# Editing a nanobody against an acyl-CoA thioesterase

The target, an acyl-CoA thioesterase from Fulvivirga: MITFEPEIFKHEIIVQENHIDDLKHVNNVTYLDWVQHLAHQHWIARATPELLKYKWVVLNHFIEYKRPAFLGEKILATTFIGKTEGVRCERFAEFYKNGQLLAKARSEWCMIEGETLKPVRVPEDMYKLFSS

The starting binder, a nanobody (VHH): QVQLQESGGGLVQAGGSLRLSCAAAGRTDSIQLVGWFRQAPGKEREFVGTMDMLYGKTYYADSVKGRFIISRDNAKNTVYLQMNSLKPEDTAVYYCAALAFNPTTGGLYLYWGQGTQVTVSS

Backbone model:
Amino acid sequence: MITFEPEIFKHEIIVQENHIDDLKHVNNVTYLDWVQHLAHQHWIARATPELLKYKWVVLNHFIEYKRPAFLGEKILATTFIGKTEGVRCERFAEFYKNGQLLAKARSEWCMIEGETLKPVRVPEDMYKLFSS
Amino acid sequence: QVQLQESGGGLVQAGGSLRLSCAAAGRTDSIQLVGWFRQAPGKEREFVGTMDMLYGKTYYADSVKGRFIISRDNAKNTVYLQMNSLKPEDTAVYYCAALAFNPTTGGLYLYWGQGTQVTVSS
Repeated sequence: MITFEPEIFKHEIIVQENHIDDLKHVNNVTYLDWVQHLAHQHWIARATPELLKYKWVVLNHFIEYKRPAFLGEKILATTFIGKTEGVRCERFAEFYKNGQLLAKARSEWCMIEGETLKPVRVPEDMYKLFSS
Repeated sequence: QVQLQESGGGLVQAGGSLRLSCAAAGRTDSIQLVGWFRQAPGKEREFVGTMDMLYGKTYYADSVKGRFIISRDNAKNTVYLQMNSLKPEDTAVYYCAALAFNPTTGGLYLYWGQGTQVTVSS
């Protein structure tokens, strides 16, 4: 039984000089920065004021690099949440140039109470804020 | 592992200012949040403020909001606590703490410094 349809949150990125390495393509570390930035923007865009008091820390990323991207190119960056379990939430990101996949990522994030810095249970209904 | 060393504590008169430093060493790239806490004699440790190391967003306890400012120097792997308009009730041992992911255990771990004494005289 399908439970929810995750919102695909989208941003356009124009490749700048600070995104590329000496080989003139987007640095693999840059994709990691983009994954984390996009996740943060999605959270800010959808979280209630009550939820914004909590913090997220990343536990891991798994990133696959499929094709290079170069200075000046337009990238469609997308992200959506996956499974929520306990203190953790799964998140996916995909980056496209002209419909072609450049990189994709799966990340696991942990919800933290901001004043104790302890992991806390993700609210059972949080996924509704991130549904299409 | 992450090692933290606070510095900059000392004696200061009420109304004065002091800047604490928290220098991080070890696997500093795994640090997600840095927090400042304080403990006065006979009291429980209390939250002072935090910085999200990814975006630099800060959050403060009400008792220090507007007087204390957290900042950082990424090149030195150091987080600062600028304490302005100090009051005698700010007297405490100040600790920094870093929340980091430990890939060996697969979990989040909170690392603490040893503390630095701040004494505000009237």

The target's site has a helical side (Asp33, Gln36, His37, His40), a stretch of strands (Lys55, Val57, Val58, Leu59, Arg88, Cys110, Ile112) and a loop running from Gly114 to Leu117. The nanobody meets it with all three CDR loops and some framework. Its residues are numbered sequentially, without an antibody numbering scheme.

Every structure and binding change here is a computational prediction, not an observation. Each variant is built on and compared with the reference, the best design so far, which is initially the starting nanobody.

## 1. Y55L/L99Y/L110E

The binder's Tyr55 (CDR2) lies against target Gln36, His37 and His40, hydrogen bonding to the first two. In CDR3, Leu99 touches target Ile112 and Leu110 touches target Leu117. Does Y55L/L99Y/L110E lose or gain predicted affinity?

Prediction: It loses affinity.

The variant has no reliable pose. Losing the tyrosine's hydrogen bonds, crowding target Ile112 and putting a charge beside target Leu117 could each contribute, but their effects cannot be separated.

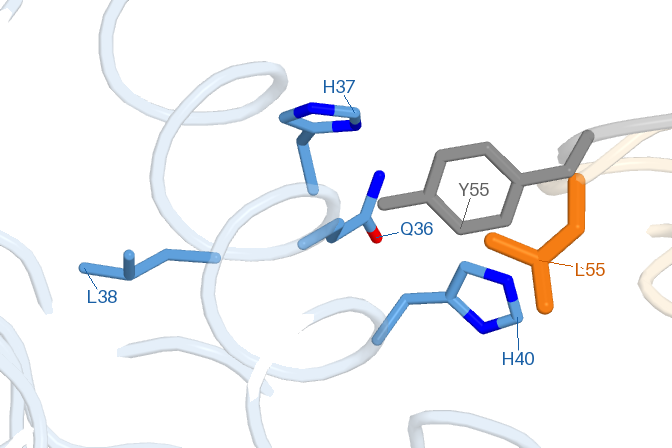
Y55L beside target Gln36, His37 and His40, with the old side chain gray, the new one orange and target residues blue. Here and below, any dashes link polar atoms that lie close in one sampled model; the description keeps to bonds found in a majority of the models.

## 2. Y55W/Y59F/L99N

Binder Tyr55 and Leu99 have the contacts just described, while Tyr59 (CDR2) rests on target Glu115 and hydrogen bonds to it. Does Y55W/Y59F/L99N make the modelled binder stickier?

Prediction: No, less sticky.

Again the binder cannot be placed with confidence. Two hydroxyls disappear and a hydrophobic contact turns polar, so no single edit can be blamed.

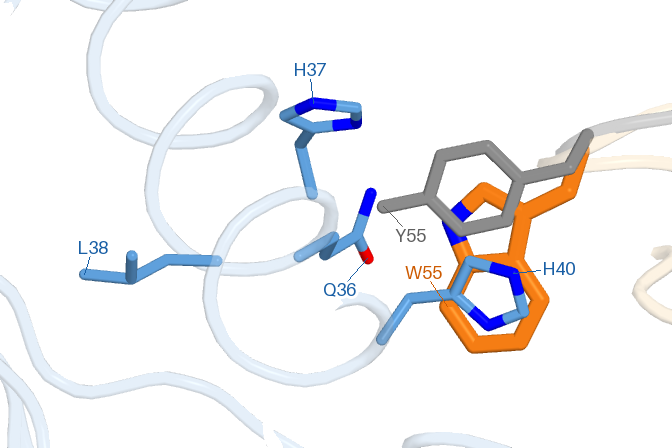
Y55W beside target Gln36, His37 and His40.

## 3. K57F

Binder Lys57, in CDR2, only grazes target His40. If we make K57F, do we lose predicted affinity?

Prediction: No, we gain it.

The new phenylalanine packs against target His40. A flat ring probably offers the histidine a better surface than a flexible, charged chain does. K57F enters the reference.

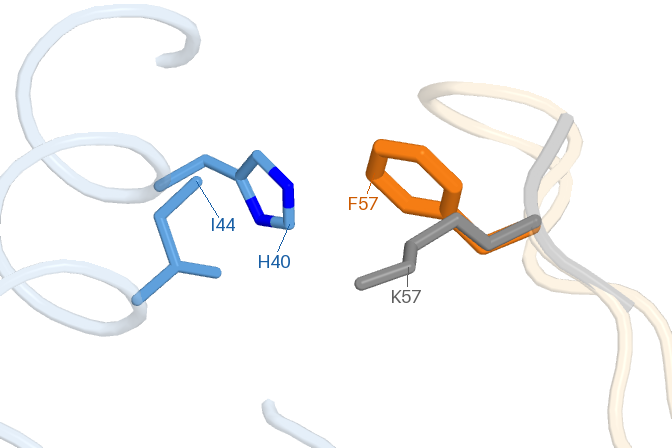
K57F with target His40 and Ile44.

## 4. L54G

Binder Leu54, in CDR2, leans on target Gln36. Does L54G lose or gain predicted affinity?

Prediction: Neither, as it comes out about the same.

The binder adopts a different pose, with its Gly54 just brushing target His37. The leucine seems dispensable, although the rearrangement complicates the comparison. The reference is unchanged.

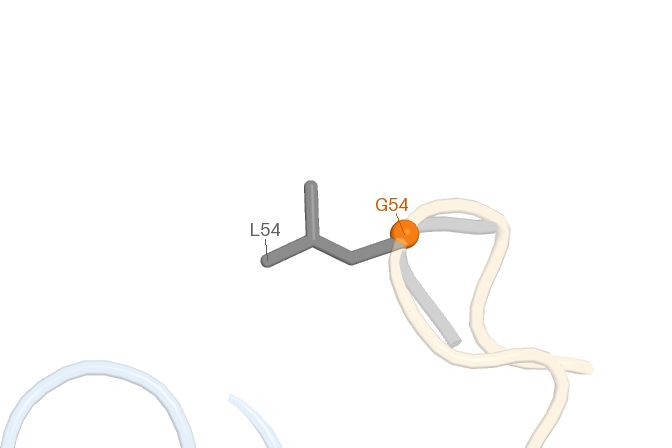
L54G, with the old binder laid onto the new pose and no target residue near enough to draw.

## 5. L54G/T104A/G107K

Binder Leu54 still touches target Gln36, while Thr104 and Gly107, in CDR3, make no lasting contact. Does L54G/T104A/G107K make the modelled binder stickier?

Prediction: Yes, stickier.

The edited residues do little directly: Gly54 grazes target Gln36, Lys107 grazes target Arg88, and Ala104 has no regular partner. Elsewhere, binder Phe57 gains packing on target His37, and binder Tyr59 on target Lys55. Binder Gln32 and Tyr55 lose hydrogen bonds to the backbone of target Val58 and His37 respectively, and binder Leu33 leaves target Ile112.

These contacts give no clear explanation. Since L54G alone is about neutral, the gain presumably needs at least one CDR3 edit, perhaps through loop shape. All three edits join the reference.

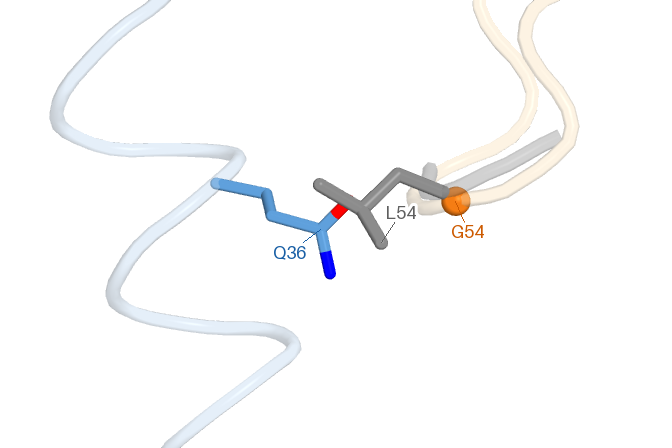
L54G near target Gln36, with the old binder laid onto the new pose.

## 6. T50V

Binder Thr50, in CDR2, lightly touches target Gly114 and Leu117. If we make T50V, do we lose predicted affinity?

Prediction: Yes, affinity falls sharply.

No dependable pose emerges. Valine is nearly the same shape as threonine, so the missing hydroxyl may matter, possibly within the nanobody itself. The faint target contacts do not account for so large a loss.

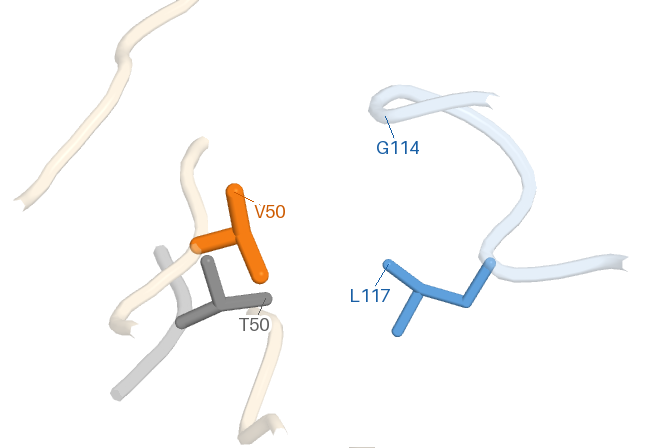
T50V with target Gly114 and Leu117.

## 7. T50I/Y55F/F57I

Binder Thr50 skims the target's loop, Tyr55 now sits against target Asp33 and His37, and Phe57 covers target His37 and His40. Does T50I/Y55F/F57I lose or gain predicted affinity?

Prediction: It loses a great deal.

The model cannot settle on a pose. The result agrees with T50V, since binder position 50 again loses its hydroxyl, but the changes facing the helix could also be responsible.

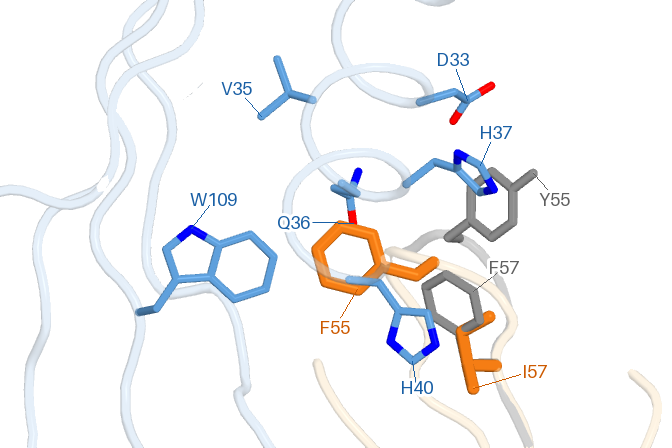
Y55F/F57I near target Asp33, Gln36, His37 and His40.

## 8. L108G

Binder Leu108, in CDR3, nestles against target Leu59 and Cys110. Does L108G make the modelled binder stickier?

Prediction: No, much less sticky.

The variant lacks a credible pose. Glycine removes the side chain from a hydrophobic patch on the strands and may loosen CDR3 as well, which suggests that the leucine is an anchor.

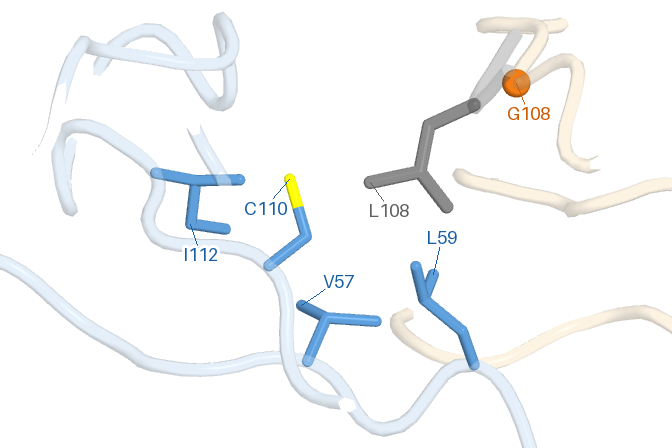
L108G with target Val57, Leu59, Cys110 and Ile112.

## 9. L108Y

The same binder leucine, against target Leu59 and Cys110, now gives way to a larger residue. If we make L108Y, do we lose predicted affinity?

Prediction: Yes, it drops steeply.

Here too the placement is unreliable. Tyrosine is probably too long, rigid or polar for the space. Together with L108G, this points to a patch suited to a medium-sized aliphatic side chain.

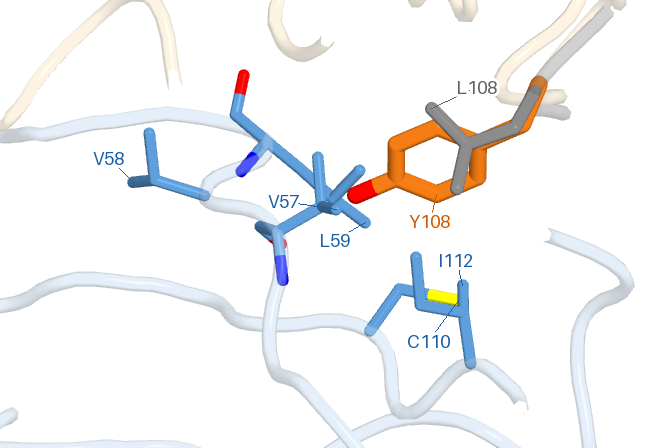
L108Y with target Val57, Leu59, Cys110 and Ile112.

## 10. F57L

Binder Phe57 lies across target His37 and His40. Does F57L lose or gain predicted affinity?

Prediction: It loses heavily.

No convincing complex forms in the model. Leucine is also hydrophobic, so that property alone seems insufficient. The histidines appear to favor an aromatic face, consistent with phenylalanine outperforming lysine and with the loss in the variant containing F57I.

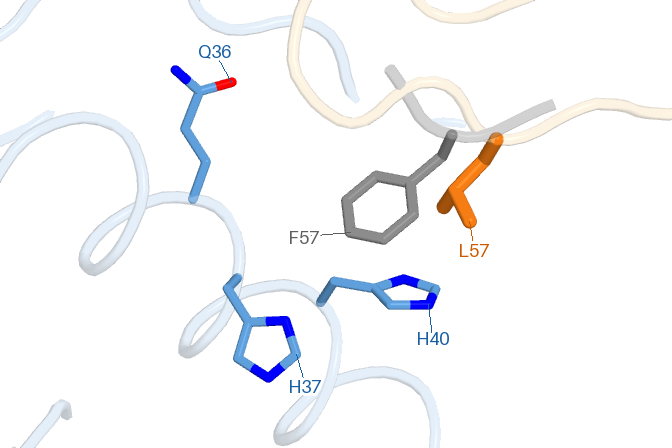
F57L with target Gln36, His37 and His40.

## 11. Y59D

Binder Tyr59 packs on target Lys55 and hydrogen bonds to target Glu115. Does Y59D make the modelled binder stickier?

Prediction: Yes, stickier.

The aspartate keeps contact with target Lys55 and forms a salt bridge to it, while the bond to Glu115 disappears. The charge pair likely outweighs that loss, a compensation that the phenylalanine in variant 2 cannot offer. Y59D is added to the reference.

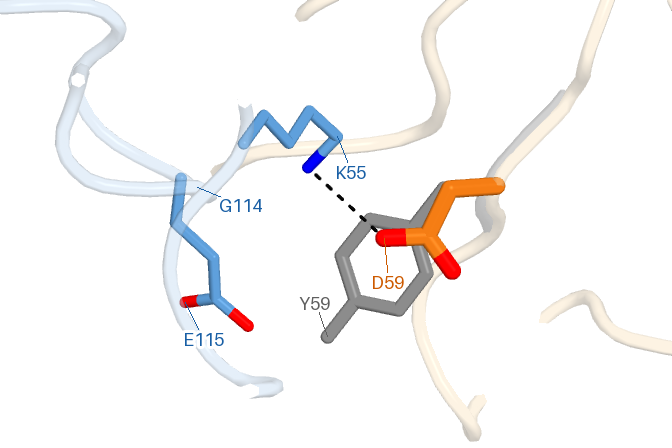
Y59D with target Lys55, Gly114 and Glu115.

## 12. L110F

Binder Leu110, in CDR3, now makes only glancing contact with target Thr116 and Leu117. If we make L110F, do we lose predicted affinity?

Prediction: Yes, and by a wide margin.

The pose becomes uncertain. A light contact need not mean spare room: the ring may crowd the target's loop or disturb the binder's own CDR3.

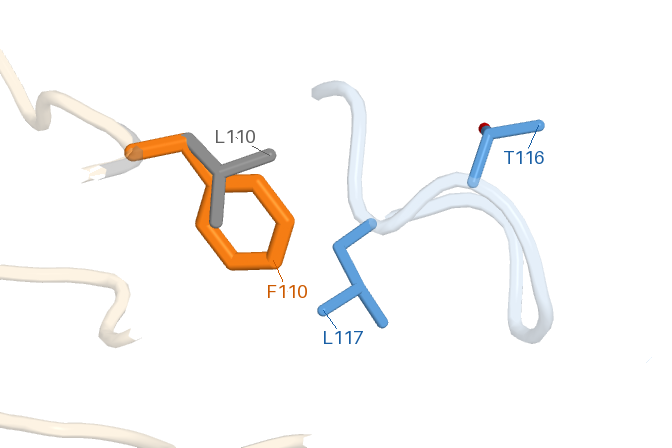
L110F with target Thr116 and Leu117.

## 13. L110K

Binder Leu110 again starts at the edge of target Thr116 and Leu117. Does L110K lose or gain predicted affinity?

Prediction: It loses affinity, though less than L110F does.

The lysine hydrogen bonds to the backbone of target Thr116, and binder Leu99 gains contact with target Leu117. New contacts thus accompany a poorer result, perhaps because the charge pays for shedding water. A flexible chain may fit more easily than a ring, but leucine remains preferred.

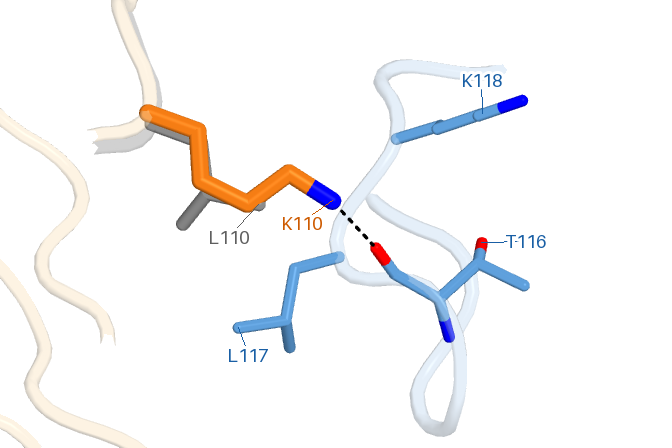
L110K with target Thr116, Leu117 and Lys118.

## 14. F101M

Binder Phe101, in CDR3, rests on target Leu59. Does F101M make the modelled binder stickier?

Prediction: No, less sticky.

Methionine reaches the same target leucine, so the partner does not explain the difference. The ring plausibly provides a broader, more rigid surface.

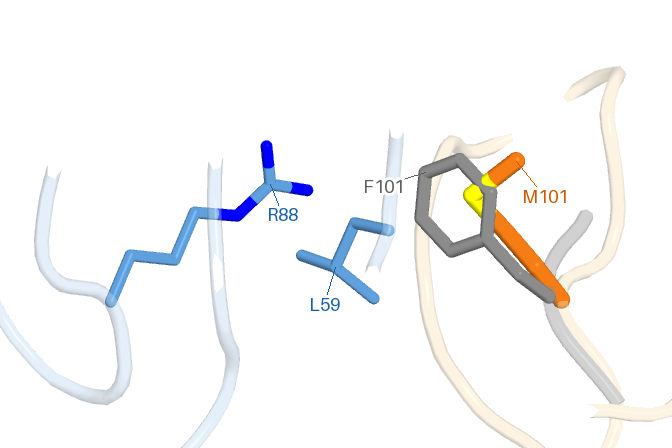
F101M with target Leu59 and Arg88.

## 15. G106Y

Binder Gly106, in CDR3, hydrogen bonds through its backbone to target Arg88. If we make G106Y, do we lose predicted affinity?

Prediction: Yes, the loss is large.

The pose shifts, the hydrogen bond goes, and the tyrosine finds no stable target contact. Glycine may permit a backbone turn or a close approach that a bulky residue prevents.

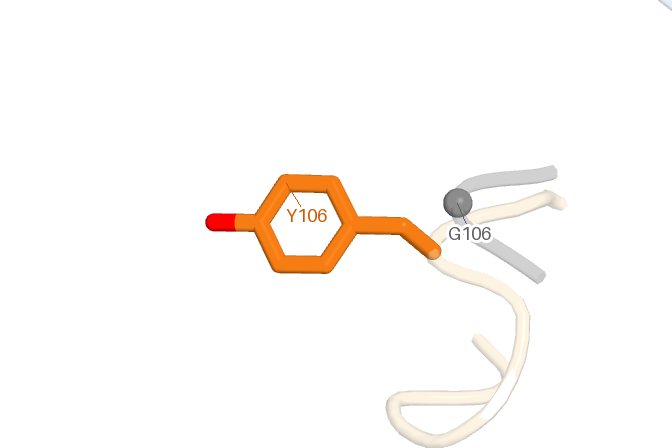
G106Y, with the old binder laid onto the new pose and no target residue within drawing range.

## 16. Q32Y

Binder Gln32, in CDR1, sits against target Val58. Does Q32Y lose or gain predicted affinity?

Prediction: It loses a lot of affinity.

The tyrosine packs on target Leu59 instead. Binder Phe37, Phe47 and Leu99 gain contacts with target Thr116, Leu117 and Pro119 respectively. Meanwhile binder Tyr55 loses target His37, and binder Phe57 loses both histidines. The larger residue seems to tip the nanobody toward the target's loop, at the expense of more valuable contacts on the helix.

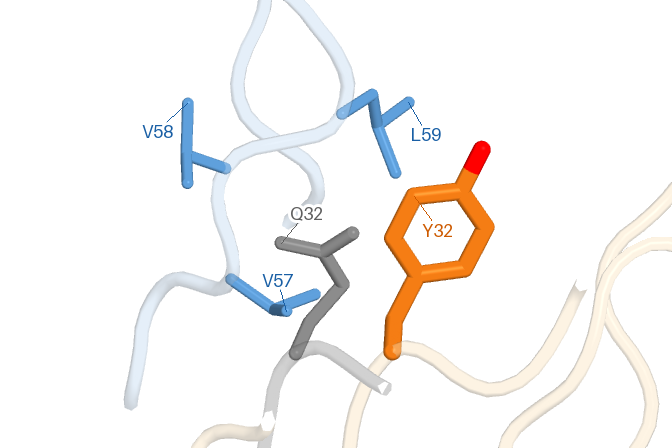
Q32Y with target Val57, Val58 and Leu59.

## 17. Q32S/L33V/D52S

In the binder's CDR1, Gln32 touches target Val58, and Leu33 touches target Val57 and Leu117. Asp52, in CDR2, grazes target Gln36. Does Q32S/L33V/D52S make the modelled binder stickier?

Prediction: No, far less sticky.

Binder Ser32 only skims target Val57 and Val58, Val33 keeps just target Leu117, and Ser52 makes no consistent contact. Binder Phe37 gains packing on target Glu115, and binder Tyr55 a hydrogen bond to target His37, but these do not compensate. Thinner packing on the strand is a plausible cause, though none of the edits is isolated.

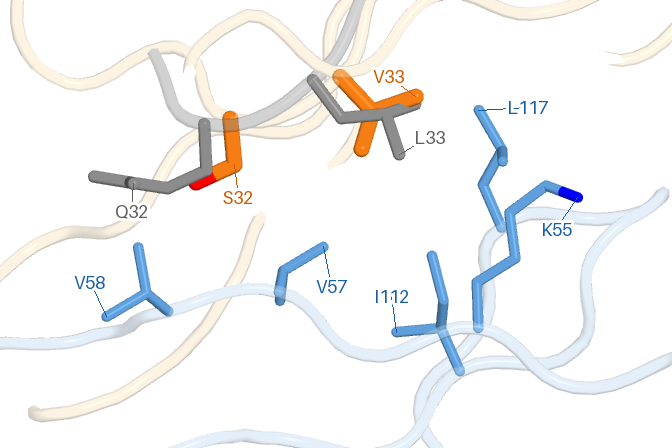
Q32S/L33V with target Val57, Val58 and Leu117.

## The best design

Variant 11 is the best overall, carrying L54G/K57F/Y59D/T104A/G107K: QVQLQESGGGLVQAGGSLRLSCAAAGRTDSIQLVGWFRQAPGKEREFVGTMDMGYGFTDYADSVKGRFIISRDNAKNTVYLQMNSLKPEDTAVYYCAALAFNPATGKLYLYWGQGTQVTVSS

It is predicted to bind far better than the starting nanobody, with moderate confidence in the modelled interface.

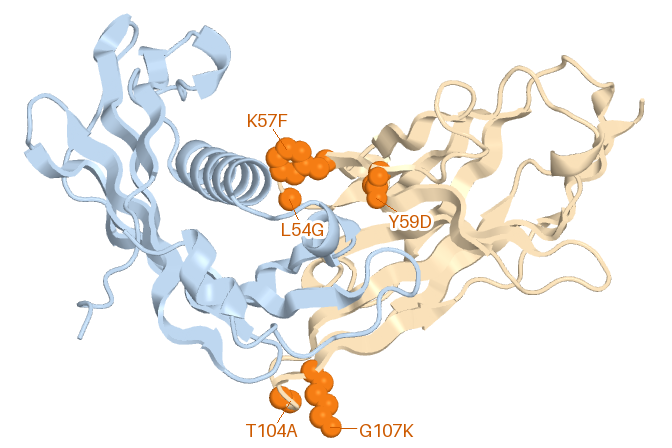
The whole final complex, with the target pale blue, the binder pale orange and the side chains that differ from the start as orange spheres.

## What this target wants

On the helix, the predictions favor an aromatic ring at binder position 57, where phenylalanine covers target His37 and His40. Binder Tyr55 packs alongside on target Asp33 and His37 and makes a backbone hydrogen bond to Gln36, although it is never edited alone. Binder position 54 can do without a side chain.

On the strands, they favor well-fitted hydrophobic residues: binder Leu108 against target Val57, Leu59 and Cys110, and binder Phe101 against target Leu59. Binder Leu33 and Leu99 add packing around target Val57, but are edited only in combinations. The favored polar contacts are a salt bridge from binder Asp59 to target Lys55 and a backbone hydrogen bond from binder Gly106 to target Arg88.

At the target's loop, framework Phe37 and Phe47 cover target Leu117 and Glu115 respectively. Nearby, the predictions favor keeping binder Thr50 and Leu110, however light their contacts.

They disfavor large rings at binder positions 32, 106, 108 and 110, glycine at 108, lysine at 110, valine at 50, and trading the rings at 57 and 101 for leucine and methionine respectively. In these models, added contacts at the target's loop do not make up for losing the grip on its two histidines.